Q: Which surface of the target does this nanobody cover? The target is an HTH-like domain-containing protein from Turicibacter.

Target sequence: MEELRLGKALRELYNQAAQAQDRVIMLYLFGVKHGKMIVEKQLSLSYILCYAQLPESYRSEIEKGIKLGQYVKAIER

Starting nanobody: EVQLVESGGGLVQPGGSLRLSCTTSTSISRARIAGWYRQAPGKQRELVASIRKDGKTDYADSMKGRFTISRDNARNTVFLEMNNLTTEDTAVYYCNAIYRGRDDYTLSYWGQGTQVTVSS

Folding the sequences together gives this model.
């Protein structure tokens, strides 16, 4: 359930990118916004990426976002 | 290349039931996730149900309790049992299977779709 919901959220953020360079930023943003839940509940990034229909290699960028989320929060609106 | 063929769609009355089948040309047991999506006219394609390689299932909130996804690995088939259908379930239903490819690619395959129409 949670990996499915997070995969949908990841796809939505990814699709919001207007240009290719913004796609990496959206992966970081996903990790910042959701990283605490992913770590606490031991959720699978591999399944999250599958639900998002994104490459497994994007795991590393999401992990960077998760680490960054320990220091920053996403700006609302 | 993996081919997916849906069947079991058709016309049904409200309150009725249908069973959709999706047969794959290769081993469905190797798919990381298999699932059913639907797209009604004028709407975006939405997830209906999915089943993981490890057997865990997920459903969209609006389908809970009415729809059941299952998999028969020996027959390379994914099923969607749909019960208590309403006119809002009218859509083209698509089978999807997601495999892990070479070089870390995620390989997503879709069927051509089967029409489900719920009408009195």
């Amino acid at each position: 359930m949670e990996e499915l919901r997070l995969g949908k959220a990841l796809r939505e953020l990814y699709n919001q990118a207007a240009q290719a360079q913004d796609r990496v930023i959206m992966l970081y943003l996903f990790g910042v916004k959701h990283g605490k839940m992913i770590v606490e509940k031991q959720l699978s990034l591999s399944y999250i990426l599958c639900y998002a229909q994104l490459p497994e290699s994007y795991r590393s960028e999401i992990e960077k976002g998760i680490k960054l989320g320990q220091y920053v929060k996403a700006i609302e609106r | 290349e993996v081919q997916l063929v849906e069947s079991g769609g058709g016309l049904v009355q409200p309150g009725g039931s249908l069973r959709l089948s999706c047969t794959t040309s290769t081993s469905i047991s190797r798919a990381r996730i298999a699932g059913w999506y639907r797209q009604a006219p004028g709407k975006q394609r939405e997830l209906v149900a999915s089943i993981r390689k490890d057997g865990k299932t997920d459903y969209a909130d609006s389908m809970k309790g009415r729809f059941t996804i299952s998999r028969d690995n020996a027959r390379n088939t994914v099923f969607l049992e749909m019960n208590n259908l309403t006119t809002e379930d009218t859509a083209v239903y698509y089978c999807n299977a997601i495999y892990r490819g070479r070089d870390d690619y995620t390989l997503s395959y879709w069927g051509q779709g089967t029409q489900v129409t719920v009408s009195s």

A: It covers a helix bearing target S46, Y47, C50 and Y51, the following stretch from Q53 to S57, and the N-terminal M1, E3 and L4. Every structure and change in binding described here is predicted, not measured. Numbering runs sequentially along each chain, without an antibody scheme.

Q: Which binder residues meet that surface?

A: In CDR1, R32 and I33 lie against the helix. In CDR2, R52 forms a salt bridge with target E3, while D58 reaches target M1, L4 and Y51. Framework L47 also touches target L4. CDR3 runs along target C50 to S57.

Q: With the starting design as the template, what happens to binding in the S50M+I98M variant?

A: It likely stays put. In CDR2, S50 only grazes target Y51, whereas the longer methionine rests against L4 and Y51. Binder position 98 keeps touching target C50. Hydrogen bonds from binder D58, T106 and S108 disappear, perhaps offsetting the added packing.

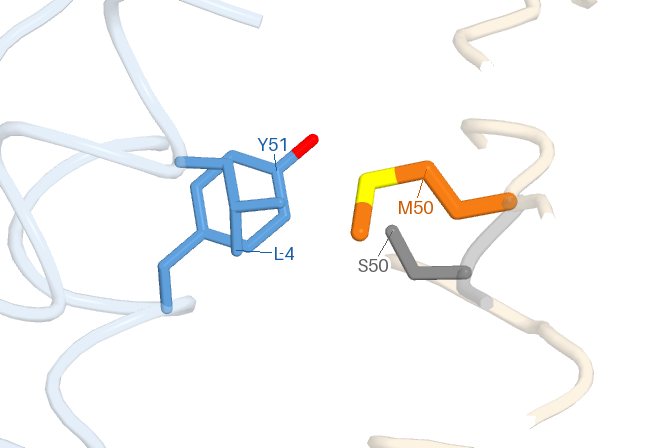
S50M beside target L4 and Y51, with the old side chain gray, the new one orange and target residues blue. Each close-up shows one of several predicted models, with close polar atoms joined by dashes; only those that persist from model to model count as bonds in the text.

Q: Is R32W+I33V predicted to bind more strongly than the template, or more weakly?

A: Neither; it looks equivalent. Tryptophan trades arginine's hydrogen bond to target S46 for packing across S46, Y47 and C50. The smaller valine retains target Y47 and Y51 but loses C50.

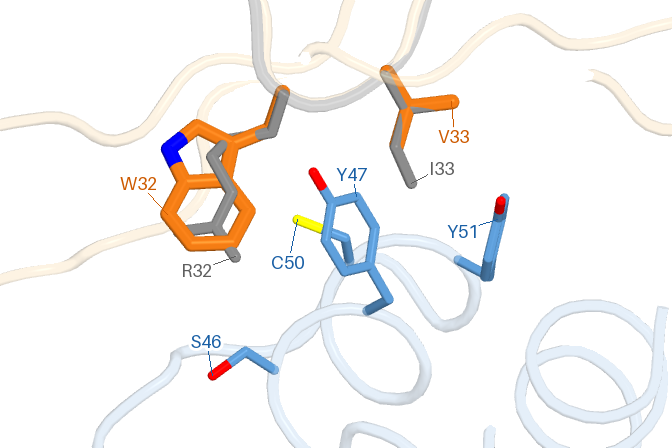
R32W+I33V with target S46, Y47, C50 and Y51.

Q: Does R32L+R52S+R100Y+T106Q strengthen binding?

A: No, predicted binding gets weaker. Removing the arginines takes away salt bridges to target E3 and E56 and a hydrogen bond to S46. That is a plausible cost, though the variant cannot be placed reliably.

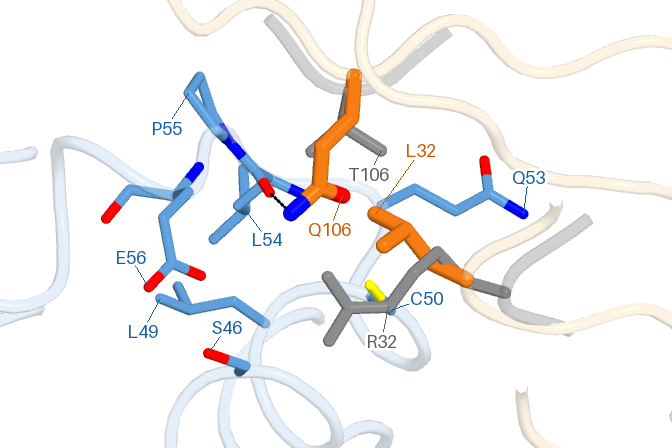
T106Q and R32L near target S46, C50 and L54.

Q: Can you tell me whether I33M+S50R improves or worsens binding?

A: It likely worsens it. Both original residues sit by target Y51, where a long, charged arginine might be awkward. The new contacts are uncertain, and either mutation could be responsible.

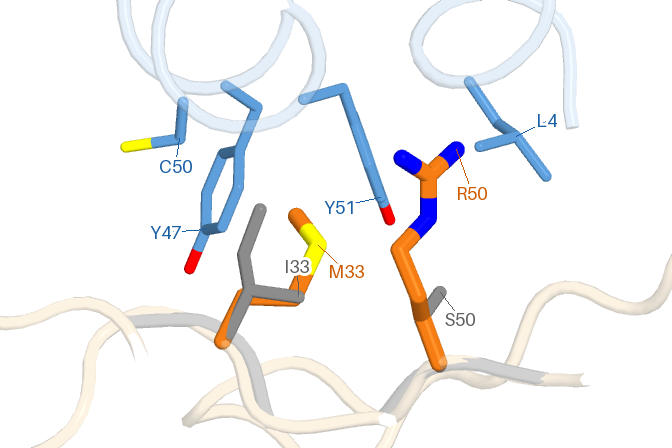
I33M+S50R overlaid on the template's pose, with target L4, Y47, C50 and Y51.

Q: How would N96L+T106W change engagement with the target?

A: Predicted engagement is unchanged. In CDR3, leucine loses asparagine's faint contact with target Q53. Tryptophan keeps a hydrogen bond to the target L54 backbone and adds packing against C50. Binder D61 gains a salt bridge to target R5, but binder D104 loses its backbone bond to target E56, so the changes may cancel.

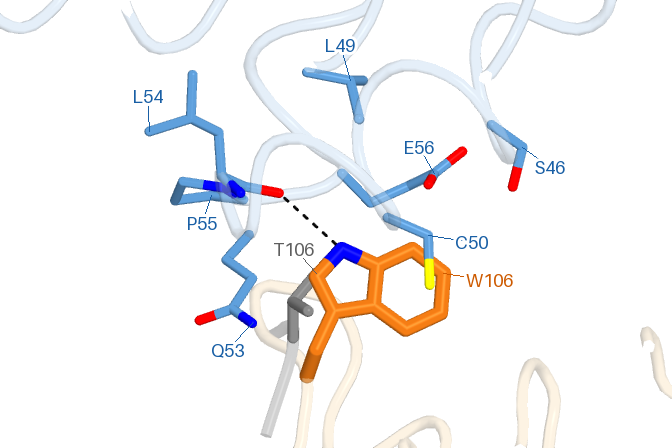
T106W near target C50, L54 and E56.

Q: What happens to binding with R52Y+D104Y?

A: It likely goes down. Tyrosine cannot reproduce R52's salt bridge to target E3, and it adds bulk where D104 meets target E56 and S57. Without a dependable structure, both explanations remain tentative.

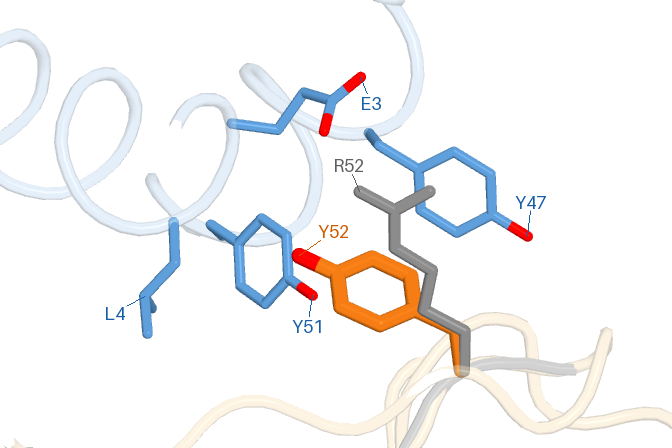
R52Y overlaid on the template's pose, with target E3, L4, Y47 and Y51.

Q: Which better describes R32Y+I33P, a stronger binder or a weaker one?

A: Neither; it is predicted to bind equivalently. The original pair touches the target helix from S46 to Y51, but the replacements' arrangement is unresolved, so contacts do not explain this tolerance.

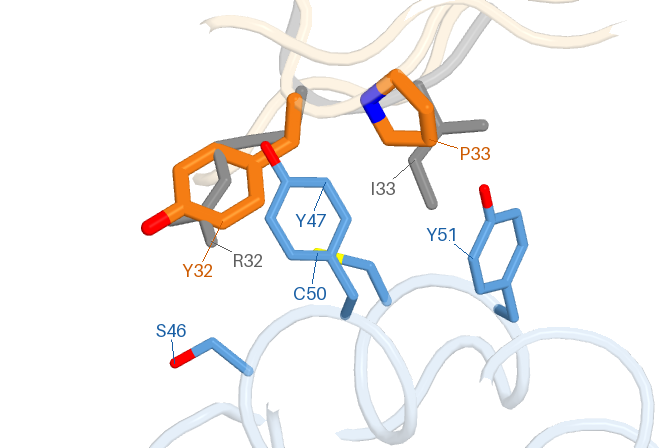
R32Y+I33P with target S46, Y47, C50 and Y51.

Q: Does D104K+T106F strengthen binding?

A: No, modelled binding stays about the same. Phenylalanine lies against target C50 and E56 but gives up threonine's hydrogen bond to L54. Lysine still touches target E56, without the backbone bond. New packing may just compensate for lost polar contacts.

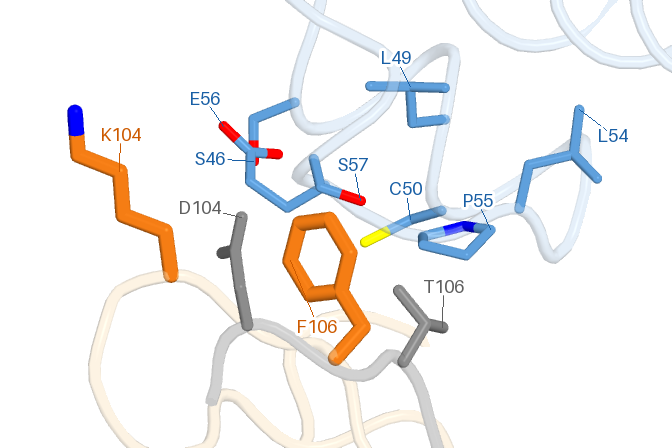
D104K+T106F near target C50, L54, E56 and S57.

Q: Does R32P+D58R+I98L+D104E improve or worsen binding?

A: It is predicted to worsen it. D58R reverses the charge of a residue that hydrogen-bonds to target M1 and Y51, and proline cannot replace R32's bond to target S46. The milder mutations alter residues touching target C50 and E56. The variant's placement is uncertain, and none can be singled out.

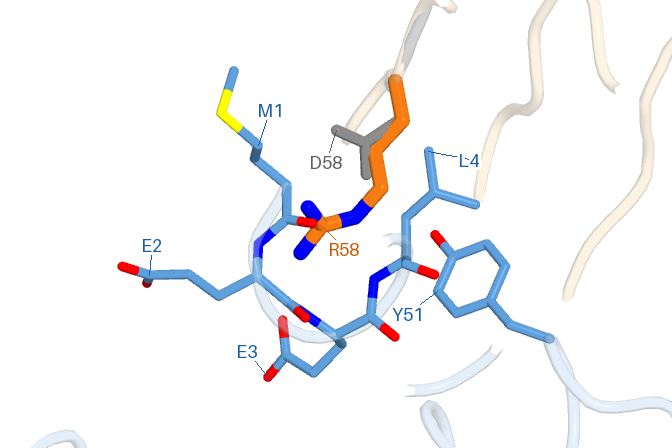
D58R overlaid on the template's pose, with target M1, E3, L4 and Y51.

Q: How would S50T+R52K change engagement?

A: It likely leaves engagement unchanged. Threonine, like serine, only brushes target Y51. Lysine loses arginine's hydrogen bond to that residue but preserves the salt bridge to target E3 and contact with Y47, suggesting that either positive side chain serves in this template.

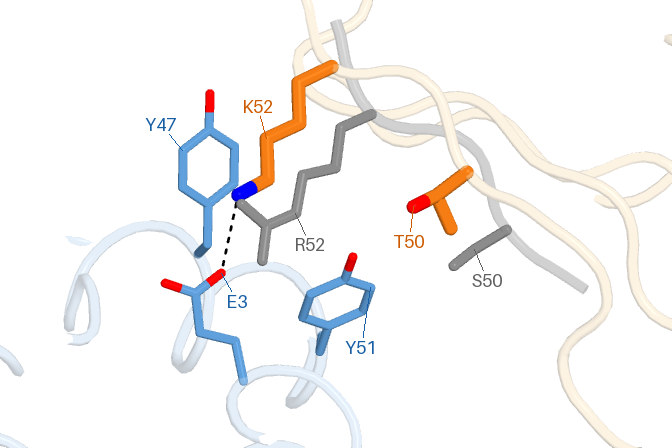
S50T+R52K with target E3, Y47 and Y51.

Q: What happens to binding in the R32W+T106Y variant?

A: Predicted binding goes up sharply, and this becomes the template. Threonine's bond to the target L54 backbone gives way to a tyrosine that lies against L49, C50 and E56 and hydrogen-bonds to E56. Tryptophan exchanges arginine's bond to target S46 for packing against S46 and Y47, and binder D54 also gains contact with Y47. Binder D58 loses its hydrogen bonds.

Tyrosine's combination of ring and hydroxyl may explain the contrast with the neutral phenylalanine and tryptophan variants at 106. R32W was neutral alongside I33V, but neither mutation appears alone, so the gain belongs to the pair.

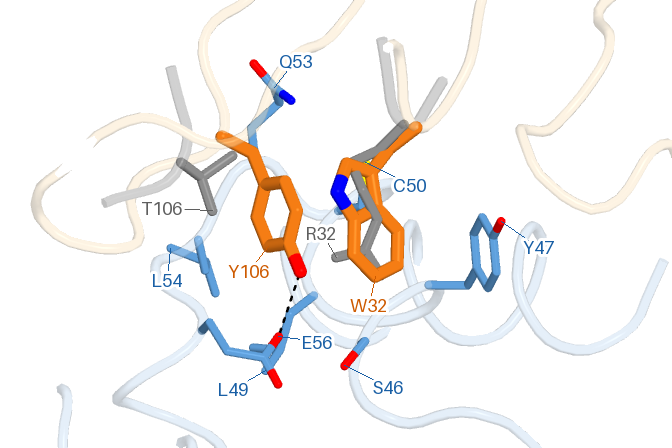
R32W+T106Y with target S46, Y47, L49, C50 and E56.

Q: Is D54Y+Y105V a stronger binder than this template, or a weaker one?

A: It is predicted to be much weaker. In CDR2, D54 rests against target Y47 and bonds to it through its own backbone, while binder Y105 touches target P55. A large ring at 54 might crowd Y47, though the new contacts are unknown.

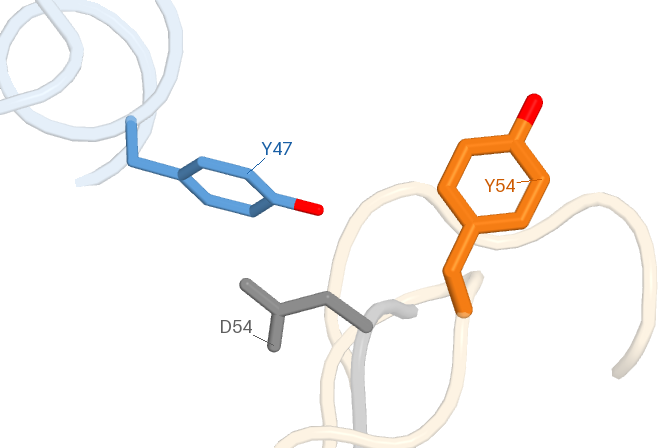
D54Y beside target Y47.

Q: Does D54Y+K56W+D58F+D104I strengthen binding?

A: No, expected binding gets far weaker. Three aromatic rings replace charged CDR2 residues next to target M1 and Y47, and isoleucine replaces the aspartate beside target E56. No trustworthy arrangement emerges. D54Y recurs in a steep loss, which makes it a suspect without isolating it.

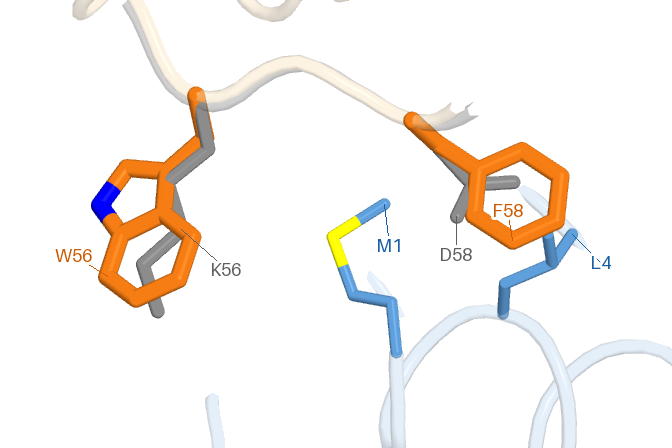
K56W and D58F overlaid on the template's pose, with target M1 and L4.

Q: Can you tell me whether R52K+S108R improves or worsens binding?

A: It greatly worsens predicted binding. R52 pairs with target E3 and touches M1 and Y47, while S108 skims target Q53. Lysine was tolerated earlier, so arginine may be too large at 108, or this template may depend more on R52. The structure is too uncertain to decide.

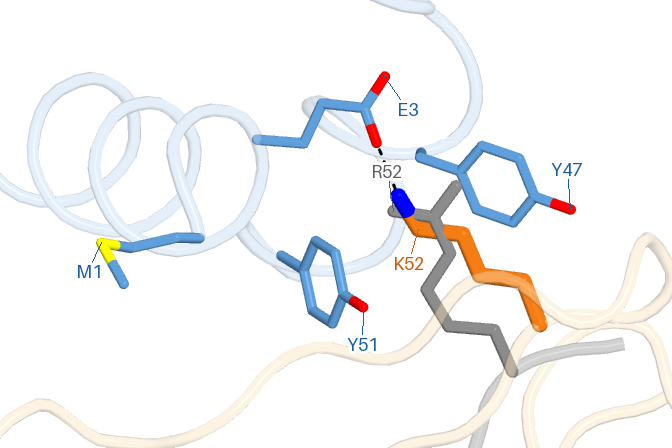
R52K with target M1, E3, Y47 and Y51.

Q: How would Y105R+L107N change engagement?

A: It strengthens modelled engagement, and both mutations join the template. Arginine touches target P55, as tyrosine did, and neither residue at binder position 107 makes lasting contact. The contacts do not explain the gain.

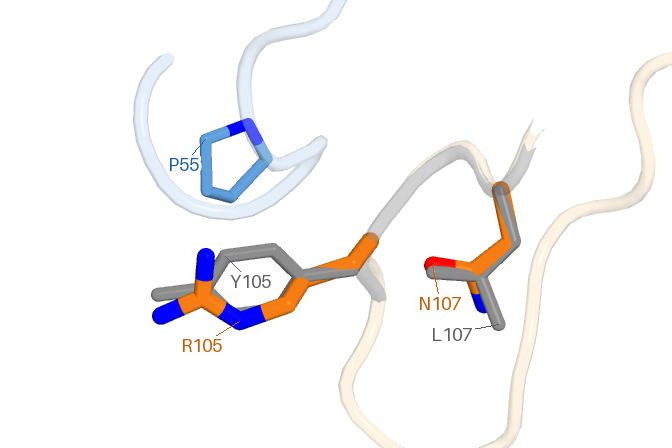
Y105R+L107N with target P55.

Q: What happens to binding with I33V+T57I+R105T+S108A?

A: It is predicted to go up, making this the template. Where serine only skimmed target Q53, alanine settles against it and forms a hydrogen bond through its own backbone. Valine keeps target Y47 and Y51 but loses C50, and binder I98 now reaches Y51. Isoleucine at 57 loses a faint contact with target M1, threonine at 105 merely brushes target Q53 to P55, and binder R100 loses its salt bridge to target E56. The closer fit at Q53 may help, but the four mutations share the credit.

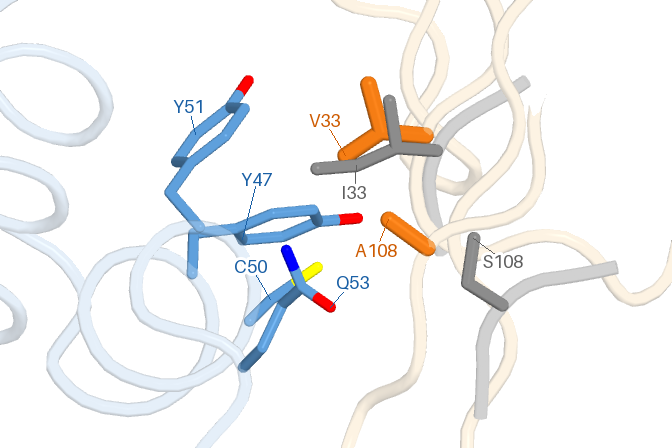
I33V and S108A with target Y47, C50, Y51 and Q53.

Q: Which better describes V33E+D54G+K56L+R100Q, stronger or weaker?

A: Far weaker, by prediction. Glutamate puts a charge where valine meets the rings of target Y47 and Y51. Leucine cannot keep the salt bridge that K56 now makes with target E3, and the other mutations change side chains beside target Y47 and E56. Any could contribute, since the variant has no reliable placement.

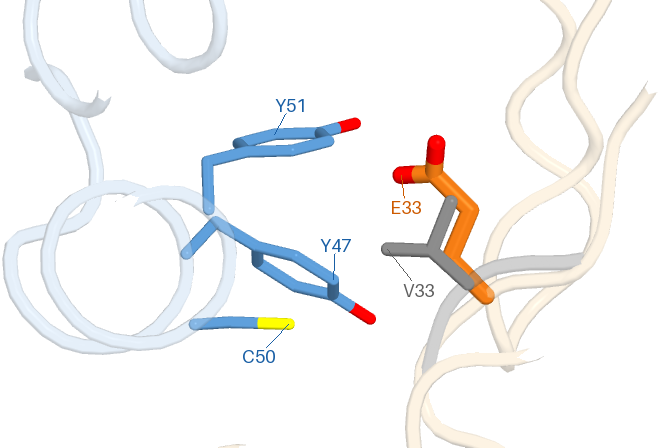
V33E overlaid on the template's pose, with target Y47, C50 and Y51.

Q: Does T105Y+Y106S strengthen binding?

A: No, computed binding gets much weaker. Serine bonds to the target C50 backbone but forfeits tyrosine's packing across L49, C50 and E56 and its bond to E56. Tyrosine at 105 regains firmer contact with target P55. Since an earlier template carried Y105, the missing ring at 106 seems the likelier main cause.

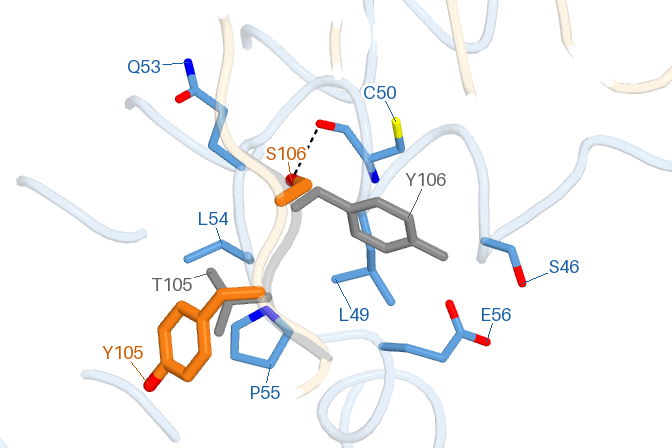
T105Y+Y106S near target L49, C50, P55 and E56.

Q: Does W32Y+R52K+R100S+Y106A improve or worsen binding?

A: It worsens predicted binding considerably. The template's residues touch target S46 and Y47 from position 32, E3 from 52, and E56 from 100 and 106. Their replacements' contacts are unresolved. Losing the Y106 ring again fits the drop, though the other mutations may contribute.

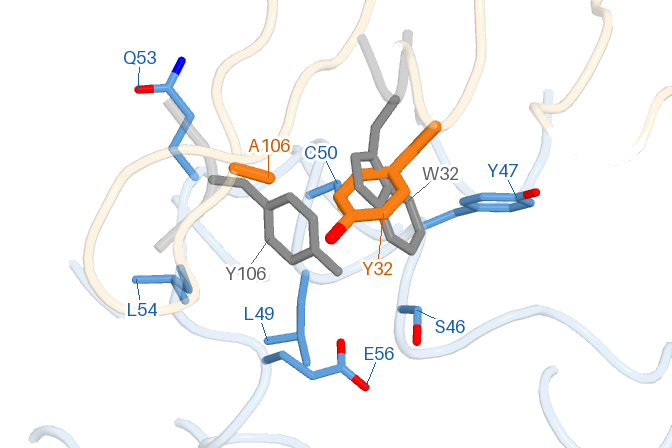
W32Y and Y106A near target S46, Y47, L49, C50 and E56.

Q: Which design is best overall?

A: The template carrying R32W+I33V+T57I+Y105T+T106Y+L107N+S108A relative to the start. It is predicted to bind far better than the starting nanobody, and its interface is modelled with confidence.

Final nanobody: EVQLVESGGGLVQPGGSLRLSCTTSTSISRAWVAGWYRQAPGKQRELVASIRKDGKIDYADSMKGRFTISRDNARNTVFLEMNNLTTEDTAVYYCNAIYRGRDDTYNAYWGQGTQVTVSS

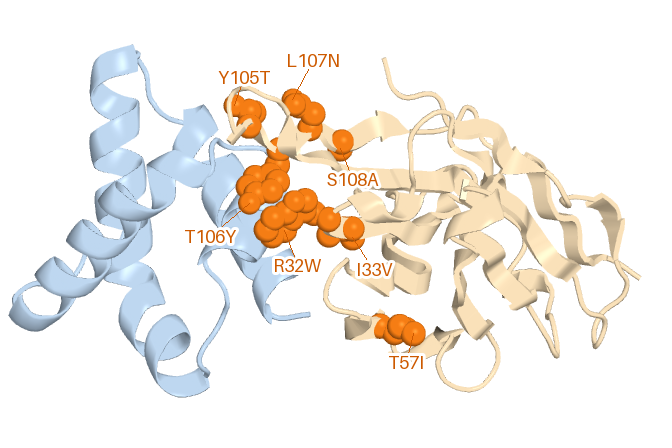
The final complex, with the target pale blue, the binder pale orange and side chains that differ from the start as orange spheres.

Q: What does this target want from a binder?

A: The predictions favor aromatic and nonpolar side chains over its helix. Binder Y106 covers target L49 and C50 while hydrogen-bonding to E56, binder W32 lies against target S46 and Y47, and binder V33 and I98 together cover target Y47, C50 and Y51.

Around that patch, they favor positive charges at binder 52 and 56 facing target E3, and backbone hydrogen bonds from binder D54, D104 and a small A108 to target Y47, E56 and Q53, respectively.

They disfavor shrinking binder Y106, removing the charge at 52, placing a charge at 33, putting arginine at 50 or 108, and loading CDR2 with bulky rings. Each of those cautions is inferred from mutations made in combination.